Biochemist: How does a nanobody hold on to a largely helical surface where greasy side chains lie among charged ones? It has to cover the former without stranding the latter away from water. The target is an ArsR family transcriptional regulator from Pelagibacterium.

Target sequence: MDDDSLFRALADPTRRAIFERLASGPSNASGLREGFGISQPAMSQHLGVLVGAGLVRQEREGRFVNYEVDPAGIGRIGNWLRRYQVYWPSRMADLDEVLREMDQ

Starting nanobody: QVQLQESGGGLVQPGGSLRLSCAASGSFSSSMIMGWYRQAPGKQRELVAAIASSGSAGYADSVKGRFTISRDNAKNTVYLQMNSLKPEDTAVYYCTAFSLRVLAEYWGQGTQVTVSS

Predicted starting complex, target first:
Amino acid sequence: MDDDSLFRALADPTRRAIFERLASGPSNASGLREGFGISQPAMSQHLGVLVGAGLVRQEREGRFVNYEVDPAGIGRIGNWLRRYQVYWPSRMADLDEVLREMDQ
Amino acid sequence: QVQLQESGGGLVQPGGSLRLSCAASGSFSSSMIMGWYRQAPGKQRELVAAIASSGSAGYADSVKGRFTISRDNAKNTVYLQMNSLKPEDTAVYYCTAFSLRVLAEYWGQGTQVTVSS
Repeated sequence: MDDDSLFRALADPTRRAIFERLASGPSNASGLREGFGISQPAMSQHLGVLVGAGLVRQEREGRFVNYEVDPAGIGRIGNWLRRYQVYWPSRMADLDEVLREMDQ
Repeated sequence: QVQLQESGGGLVQPGGSLRLSCAASGSFSSSMIMGWYRQAPGKQRELVAAIASSGSAGYADSVKGRFTISRDNAKNTVYLQMNSLKPEDTAVYYCTAFSLRVLAEYWGQGTQVTVSS
């Protein structure tokens, strides 16, 4: 897992909200979609990015795929945050602005 | 701000057990991931275990099968049950809380665990 993959996973506010929803409980893609007002292909893409970044894991239960957070993934995120903390203009003042600046 | 208060550290013989507790207060949200890091003398901090409010948990390989993390959402408290302790587990253990939504990481002051004959 490289920093580019982690950055891409964190850059989308909707994807971060999906992660936080999964922190409250596992869900399949259809259940998640109801709360986010997005298409099923868009939700599947978000989940794929989160799985590829190691932040969410899949569990098959028969025919269904459930997603749940992988809390061990916070170690990589924490290391990433500590590396970038010195560059933020006002610590955590505007998360979206920080991520936008990093995307440029 | 989130405040984290650890307890339960101490001196124990090899093979023994300890249970760490950490209570969160302040601007804590149940969506935050709670966990434990440890830092041994001369080493970098390492993640030991983490747990979501759903109960989904993850562990470092070095502690799998010996340590169990659990969480009481009603009390905003995380526990680390440490069994089959080894001298290599000697460290300061830090409670953490993490929010992906605001990319914030919060730390307790730490509690010492010493495993010695």

Structural biologist: The structures and binding effects I describe are all computed predictions, with no measurement behind them. Numbering is sequential along each chain, rather than by an antibody scheme.

Biochemist: What does I51W do in CDR2?

Structural biologist: It ranks far worse than the starting design, which we keep. The binder's Ile51 only grazes target Pro71, and with tryptophan the nanobody cannot be placed reliably. This position usually faces into the nanobody's core, so the large ring may disturb the support for CDR2.

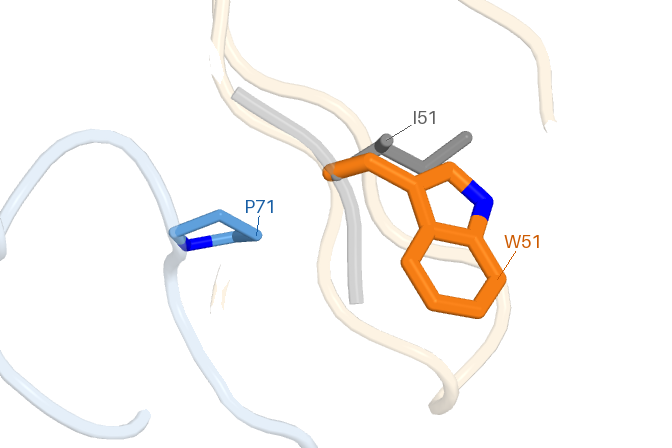
I51W near target Pro71, with the variant laid onto the earlier pose, the old side chain gray, the new one orange and the target's residues blue. The close-ups each come from a single predicted structure, whose polar contacts are dashed; the text counts only contacts that most of the models share.

Biochemist: What about G58F/L100V?

Structural biologist: Predicted affinity increases, making this the best design so far. In CDR2, Gly58 hardly reaches the target, whereas Phe58 lies against its Pro71, Ile74 and Gly75. In CDR3, Val100 keeps leucine's contacts with target Arg16, Phe19 and Ile77, gives up Leu10 and adds a backbone hydrogen bond to Arg16. The pose shifts, trading contacts from framework Leu47 and CDR2 Ala50 for new ones from framework Tyr37. The ring plausibly helps by covering nonpolar surface, but the gain belongs to the pair.

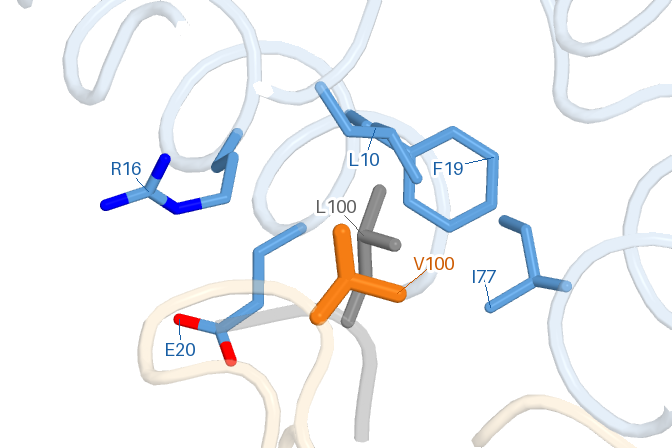
L100V among target Leu10, Arg16, Phe19, Glu20 and Ile77.

Biochemist: With both carried forward, how does S54T fare?

Structural biologist: It is inferior by the score, so serine stays. The binder's Ser54 hydrogen-bonds to the backbone of target Ala23 through both its backbone and its hydroxyl. Threonine touches target Ser24 and Gly25 but makes neither bond, perhaps because its branched side chain fits this tight turn poorly.

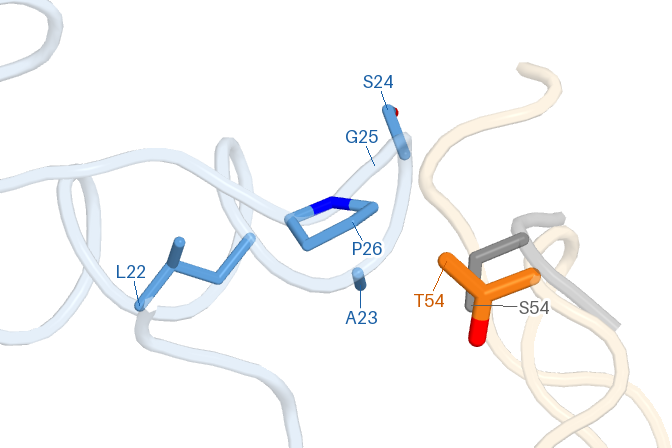
S54T beside target Ala23, Ser24 and Gly25.

Biochemist: And V100M/L103Y, both in CDR3?

Structural biologist: The pair is predicted to be damaging and is dropped. Met100 leaves target Arg16 and Phe19 for Trp80 and Leu81. Tyr103 loses leucine's contact with target Leu81, but hydrogen-bonds to Arg16 and the Leu10 backbone and reaches Trp88, Met92 and Leu95. The binder's Ser54 also loses a hydrogen bond. The new contacts apparently fail to repay the rearrangement, though neither mutation can be blamed alone.

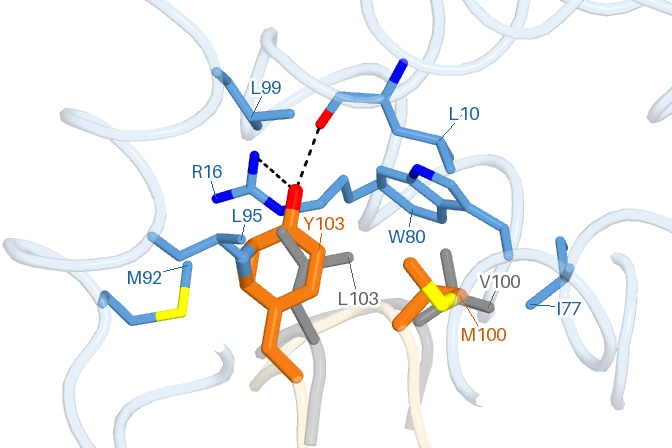
V100M/L103Y with target Leu10, Arg16, Ile77, Trp80 and Met92.

Biochemist: What happens with E105L?

Structural biologist: Predicted affinity is higher, and the mutation joins the best design so far. Glu105, in CDR3, has a salt bridge to target Arg82 in the starting design, but by now only brushes it. Leucine packs against target Leu81 and Arg82, and its backbone hydrogen-bonds to Gln85. The binder's Leu103 also reaches target Leu10. A nonpolar side chain probably suits the neighbouring leucine and arginine's hydrocarbon stem better than a poorly paired charge does.

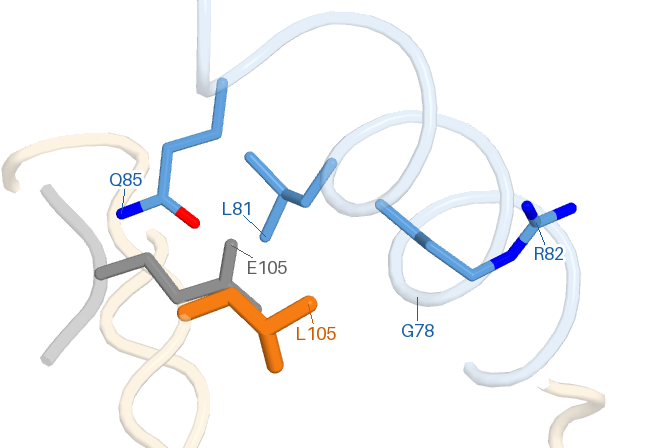
E105L beside target Gly78, Leu81, Arg82 and Gln85.

Biochemist: What does A52V do on that background?

Structural biologist: The ranking hardly moves. Valine keeps this CDR2 position against target Ala23 and adds Ile74, to no evident benefit. Variants that merely tie are not carried forward.

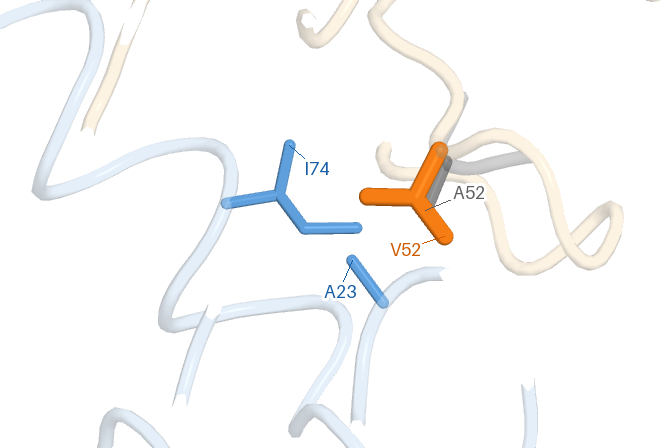
A52V with target Ala23 and Ile74.

Biochemist: How about S56A/V102N?

Structural biologist: It is predicted to be tolerated, without a gain. Ala56 gives up serine's hydrogen bond to the backbone of target Val69, and Asn102 only skims target Met92, where valine rests. Neither original contact seems essential.

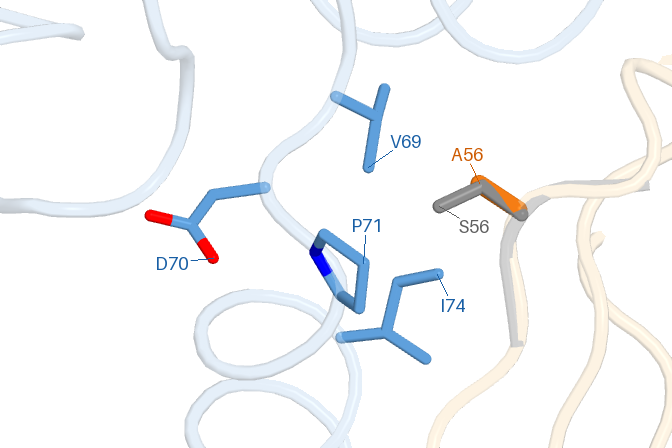
S56A near target Val69, Asp70, Pro71 and Ile74.

Biochemist: And F98V in CDR3?

Structural biologist: Predicted affinity is about the same. Phe98 covers target Ile77, Gly78 and Leu81, while valine reaches only Leu81. Framework Tyr37 and Leu47 pick up contacts with target Asn79, which may compensate for the missing ring.

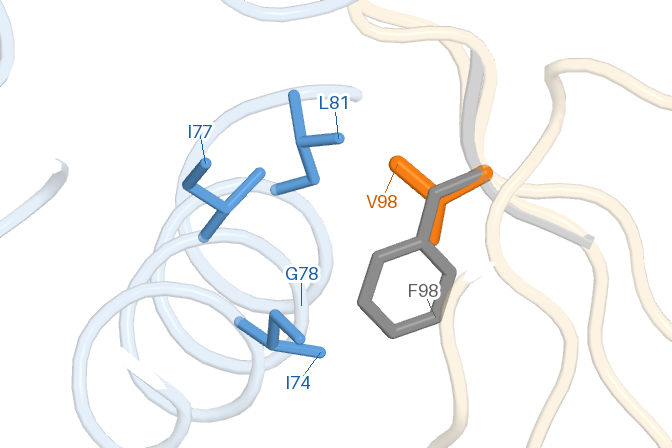
F98V with target Ile74, Ile77, Gly78 and Leu81.

Biochemist: What comes of V102I?

Structural biologist: It ties with the best design so far. Either side chain leans on target Met92, and the extra carbon finds no new partner.

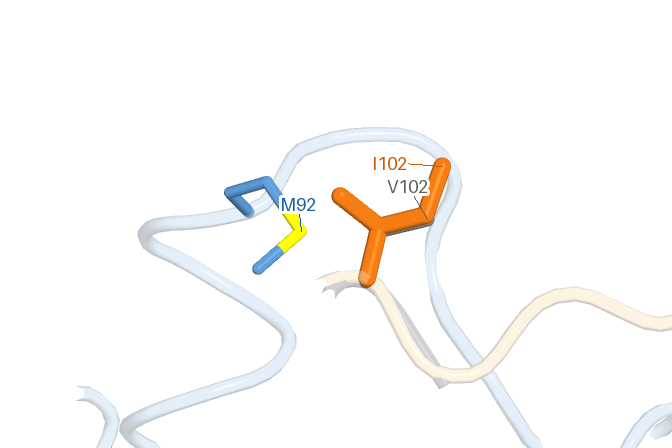
V102I beside target Met92.

Biochemist: What about R101H/L105H?

Structural biologist: Predicted affinity decreases, so the pair is set aside. His101 still touches target Glu20 but loses the backbone hydrogen bond to Arg16. His105 keeps target Leu81 while losing Arg82 and Gln85, and the binder's Leu103 slips off target Leu10 and Trp80. Histidine may replace both the positive charge and the aliphatic packing poorly, but the two effects are not separated.

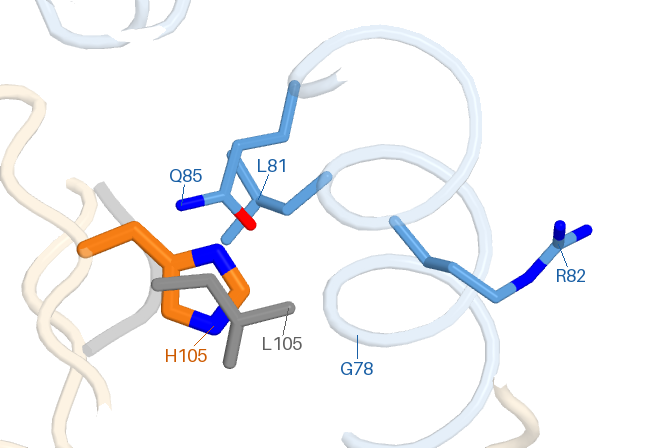
L105H with target Gly78, Leu81, Arg82 and Gln85.

Biochemist: How does S56Y compare?

Structural biologist: It ranks worse and is not kept. Tyrosine abandons serine's bond to target Val69 and settles on Ser24, Gly25 and Pro26. The pose shifts, pulling CDR1 Ser31 off target Glu20 and CDR1 Ile33 off target Phe19. Since the alanine variant loses the same Val69 bond without penalty, bulk is the likelier cause.

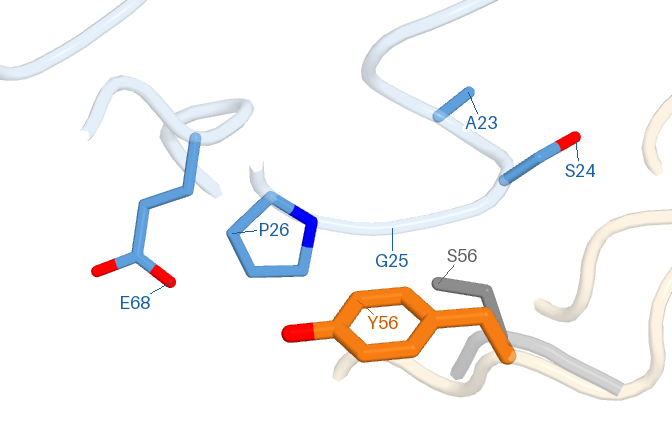
S56Y near target Ser24, Gly25 and Pro26, with the old binder laid onto the new pose.

Biochemist: And A57V/V100M?

Structural biologist: The score is essentially unchanged. Binder position 57 stays at the fringe of target Pro71. Met100 keeps target Phe19 and Ile77 and adds Leu10 and Glu20, but the binder's Phe58 and Arg101 lose packing against target Pro71 and Glu20, respectively. Gains and losses may cancel.

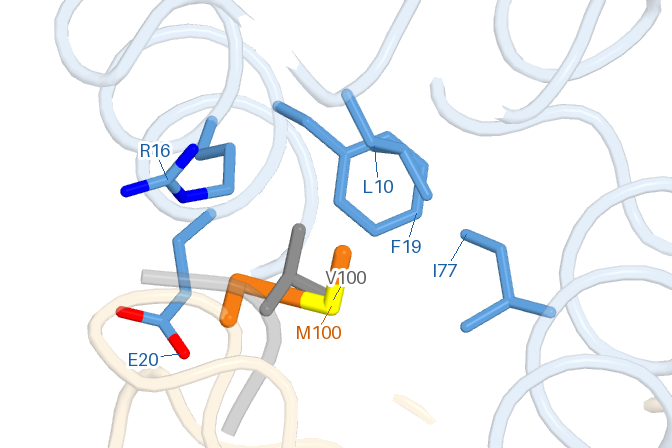
V100M among target Leu10, Arg16, Phe19, Glu20 and Ile77.

Biochemist: What does F58G/V102T do?

Structural biologist: Predicted affinity is far lower, and both mutations are discarded. Gly58 scarcely meets target Pro71, Ile74 and Gly75, which the ring covers, and Thr102 has no lasting contact to replace valine's with target Met92. The binder's Ile33, Phe98 and Val100 lose packing too. As position 102 accepts polar asparagine in another variant, I suspect mainly the missing ring.

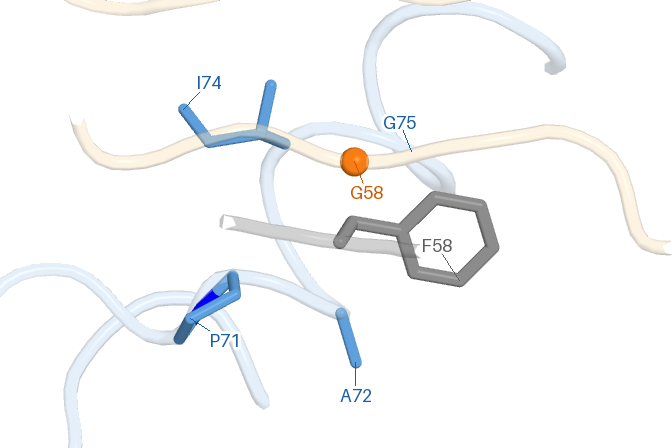
F58G beside target Pro71, Ala72, Ile74 and Gly75.

Biochemist: In CDR1, what about S31G?

Structural biologist: It ranks about level. Glycine gives up serine's hydrogen bond and packing with target Glu20. That bond may be worth little because water can satisfy the glutamate instead.

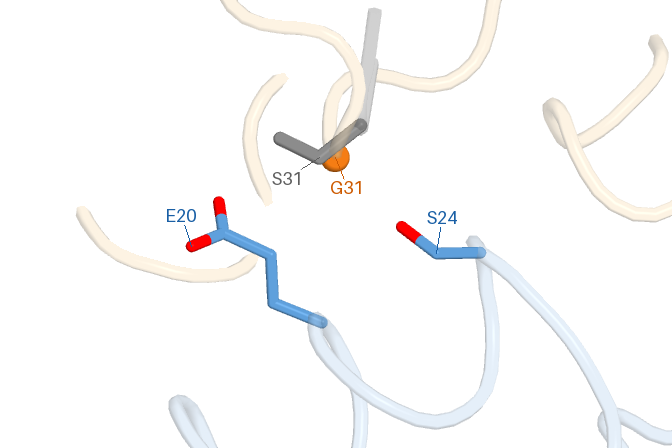
S31G near target Glu20 and Ser24.

Biochemist: And I33V, in the same loop?

Structural biologist: The mutation is predicted to be neutral. Ile33 sits against target Phe19 and Ile74, whereas valine only grazes Ile74. Framework Leu47 gains a contact with target Asn79, though whether that offsets the loss is unclear.

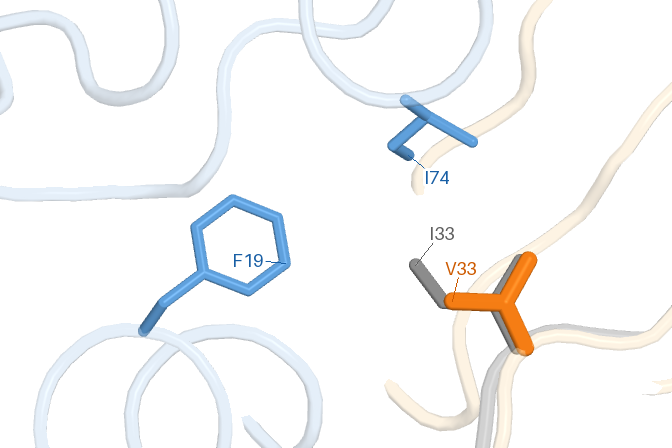
I33V with target Phe19 and Ile74.

Biochemist: How does F58Y/L103Y fare?

Structural biologist: Predicted affinity holds steady. Tyr58 covers the same target patch as phenylalanine, suggesting that the ring is what counts. Tyr103 hydrogen-bonds to target Arg16 and the Leu10 backbone but loses leucine's contacts with Leu81, Trp88 and Leu99, possibly an even trade.

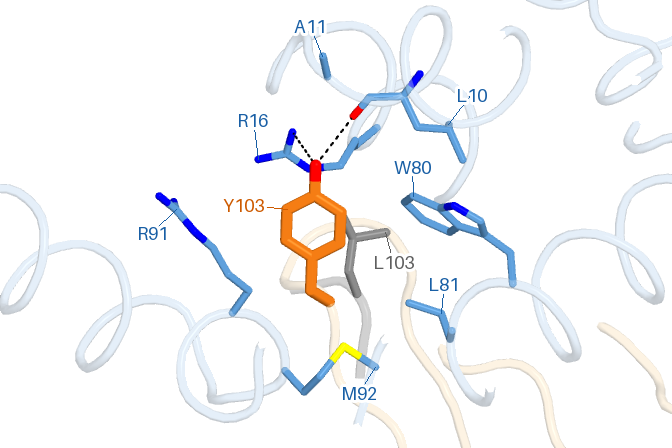
L103Y among target Leu10, Arg16, Trp80 and Leu81.

Biochemist: What about V100I/V102R?

Structural biologist: It is neither superior nor inferior by the score. Ile100 meets target Arg16, Phe19 and Ile77 just as valine does. Arg102 preserves the contact with target Met92, presumably using its stem while the charge stays in water.

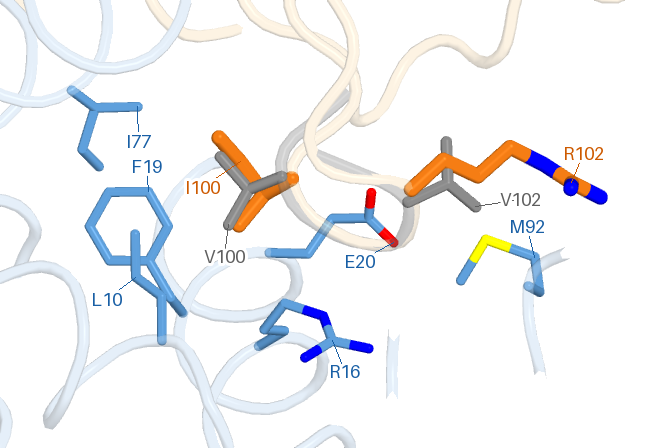
V100I/V102R with target Arg16, Phe19, Ile77 and Met92.

Biochemist: And S54F/V100M?

Structural biologist: This pair is predicted to be tolerated, with no advantage. Phe54 lacks serine's hydroxyl but, unlike threonine, retains the backbone bond to target Ala23, and it spreads over Ser24, Gly25 and Pro26. Met100 stays on target Phe19 and Ile77 and reaches Glu20, while the binder's Ser31 and Arg101 each lose an interaction with that glutamate.

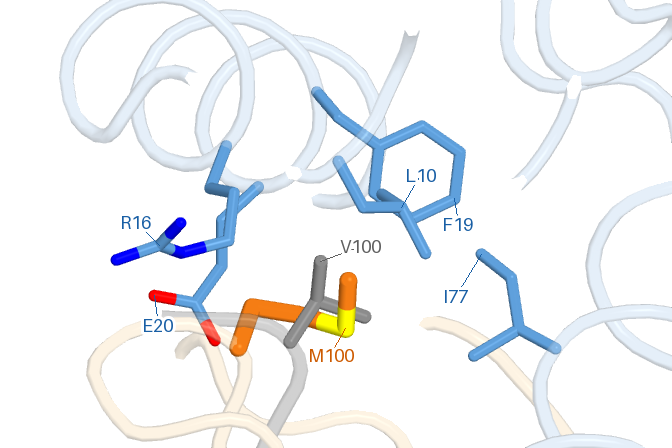
V100M beside target Leu10, Arg16, Phe19, Glu20 and Ile77.

Biochemist: What happens with S54N/V100F?

Structural biologist: It ranks far worse and is rejected. Asn54 retains the backbone bond to target Ala23, and Phe100 still meets target Phe19 and Ile77. Around them, however, the binder's Ile33, Phe98 and Leu103 lose contact with target Phe19, Gly78 and Trp80, respectively. A rigid ring at 100 may wedge its neighbours away, although asparagine could share the blame.

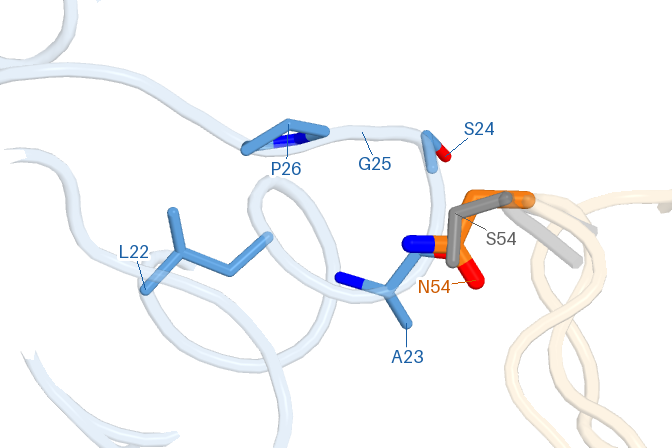
S54N beside target Ala23, Ser24 and Gly25.

Biochemist: Which design is best overall?

Structural biologist: The one carrying G58F/L100V/E105L, which ranks far better than the start and has a confidently predicted interface.

Its sequence: QVQLQESGGGLVQPGGSLRLSCAASGSFSSSMIMGWYRQAPGKQRELVAAIASSGSAFYADSVKGRFTISRDNAKNTVYLQMNSLKPEDTAVYYCTAFSVRVLALYWGQGTQVTVSS

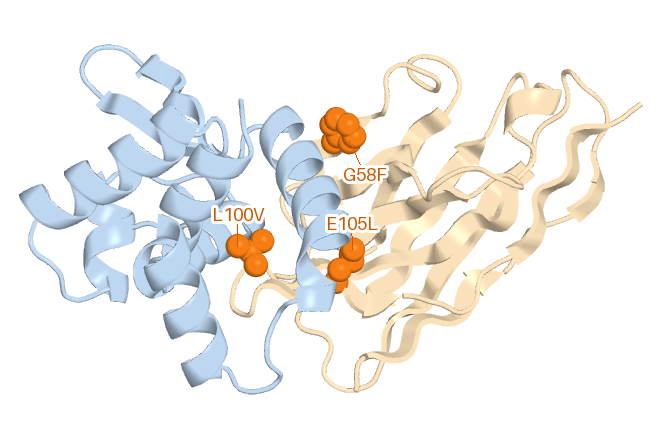
The whole final complex, with the target pale blue, the binder pale orange and the side chains changed by G58F/L100V/E105L as orange spheres.

Biochemist: So what does this target want from a binder?

Structural biologist: The predictions favor nonpolar cover for its helices. That means an aromatic ring at binder position 58 over target Pro71, Ile74 and Gly75, and leucine at 105 against target Leu81 and Arg82. Binder position 100 suits valine or isoleucine, and in some combinations methionine, against target Phe19 and Ile77, while the binder's Leu103 spans target Leu10, Trp80 and Leu81. At the edge, they favor a CDR2 turn whose Ser53 and Ser54 hydrogen-bond to the backbone of target Ala23.

Binder positions 31, 33 and 98 each accept a smaller residue, and 102 accepts varied chemistry. The predictions argue against tryptophan at 51, threonine at 54 and tyrosine at 56. From paired mutations, and so with less certainty about each, they also discourage glycine at 58, phenylalanine at 100, histidines at 101 and 105, and Met100 together with Tyr103, even though each of those two is tolerated in other company. Added bulk seems to pay only where it covers open nonpolar surface at little cost to the neighbouring contacts.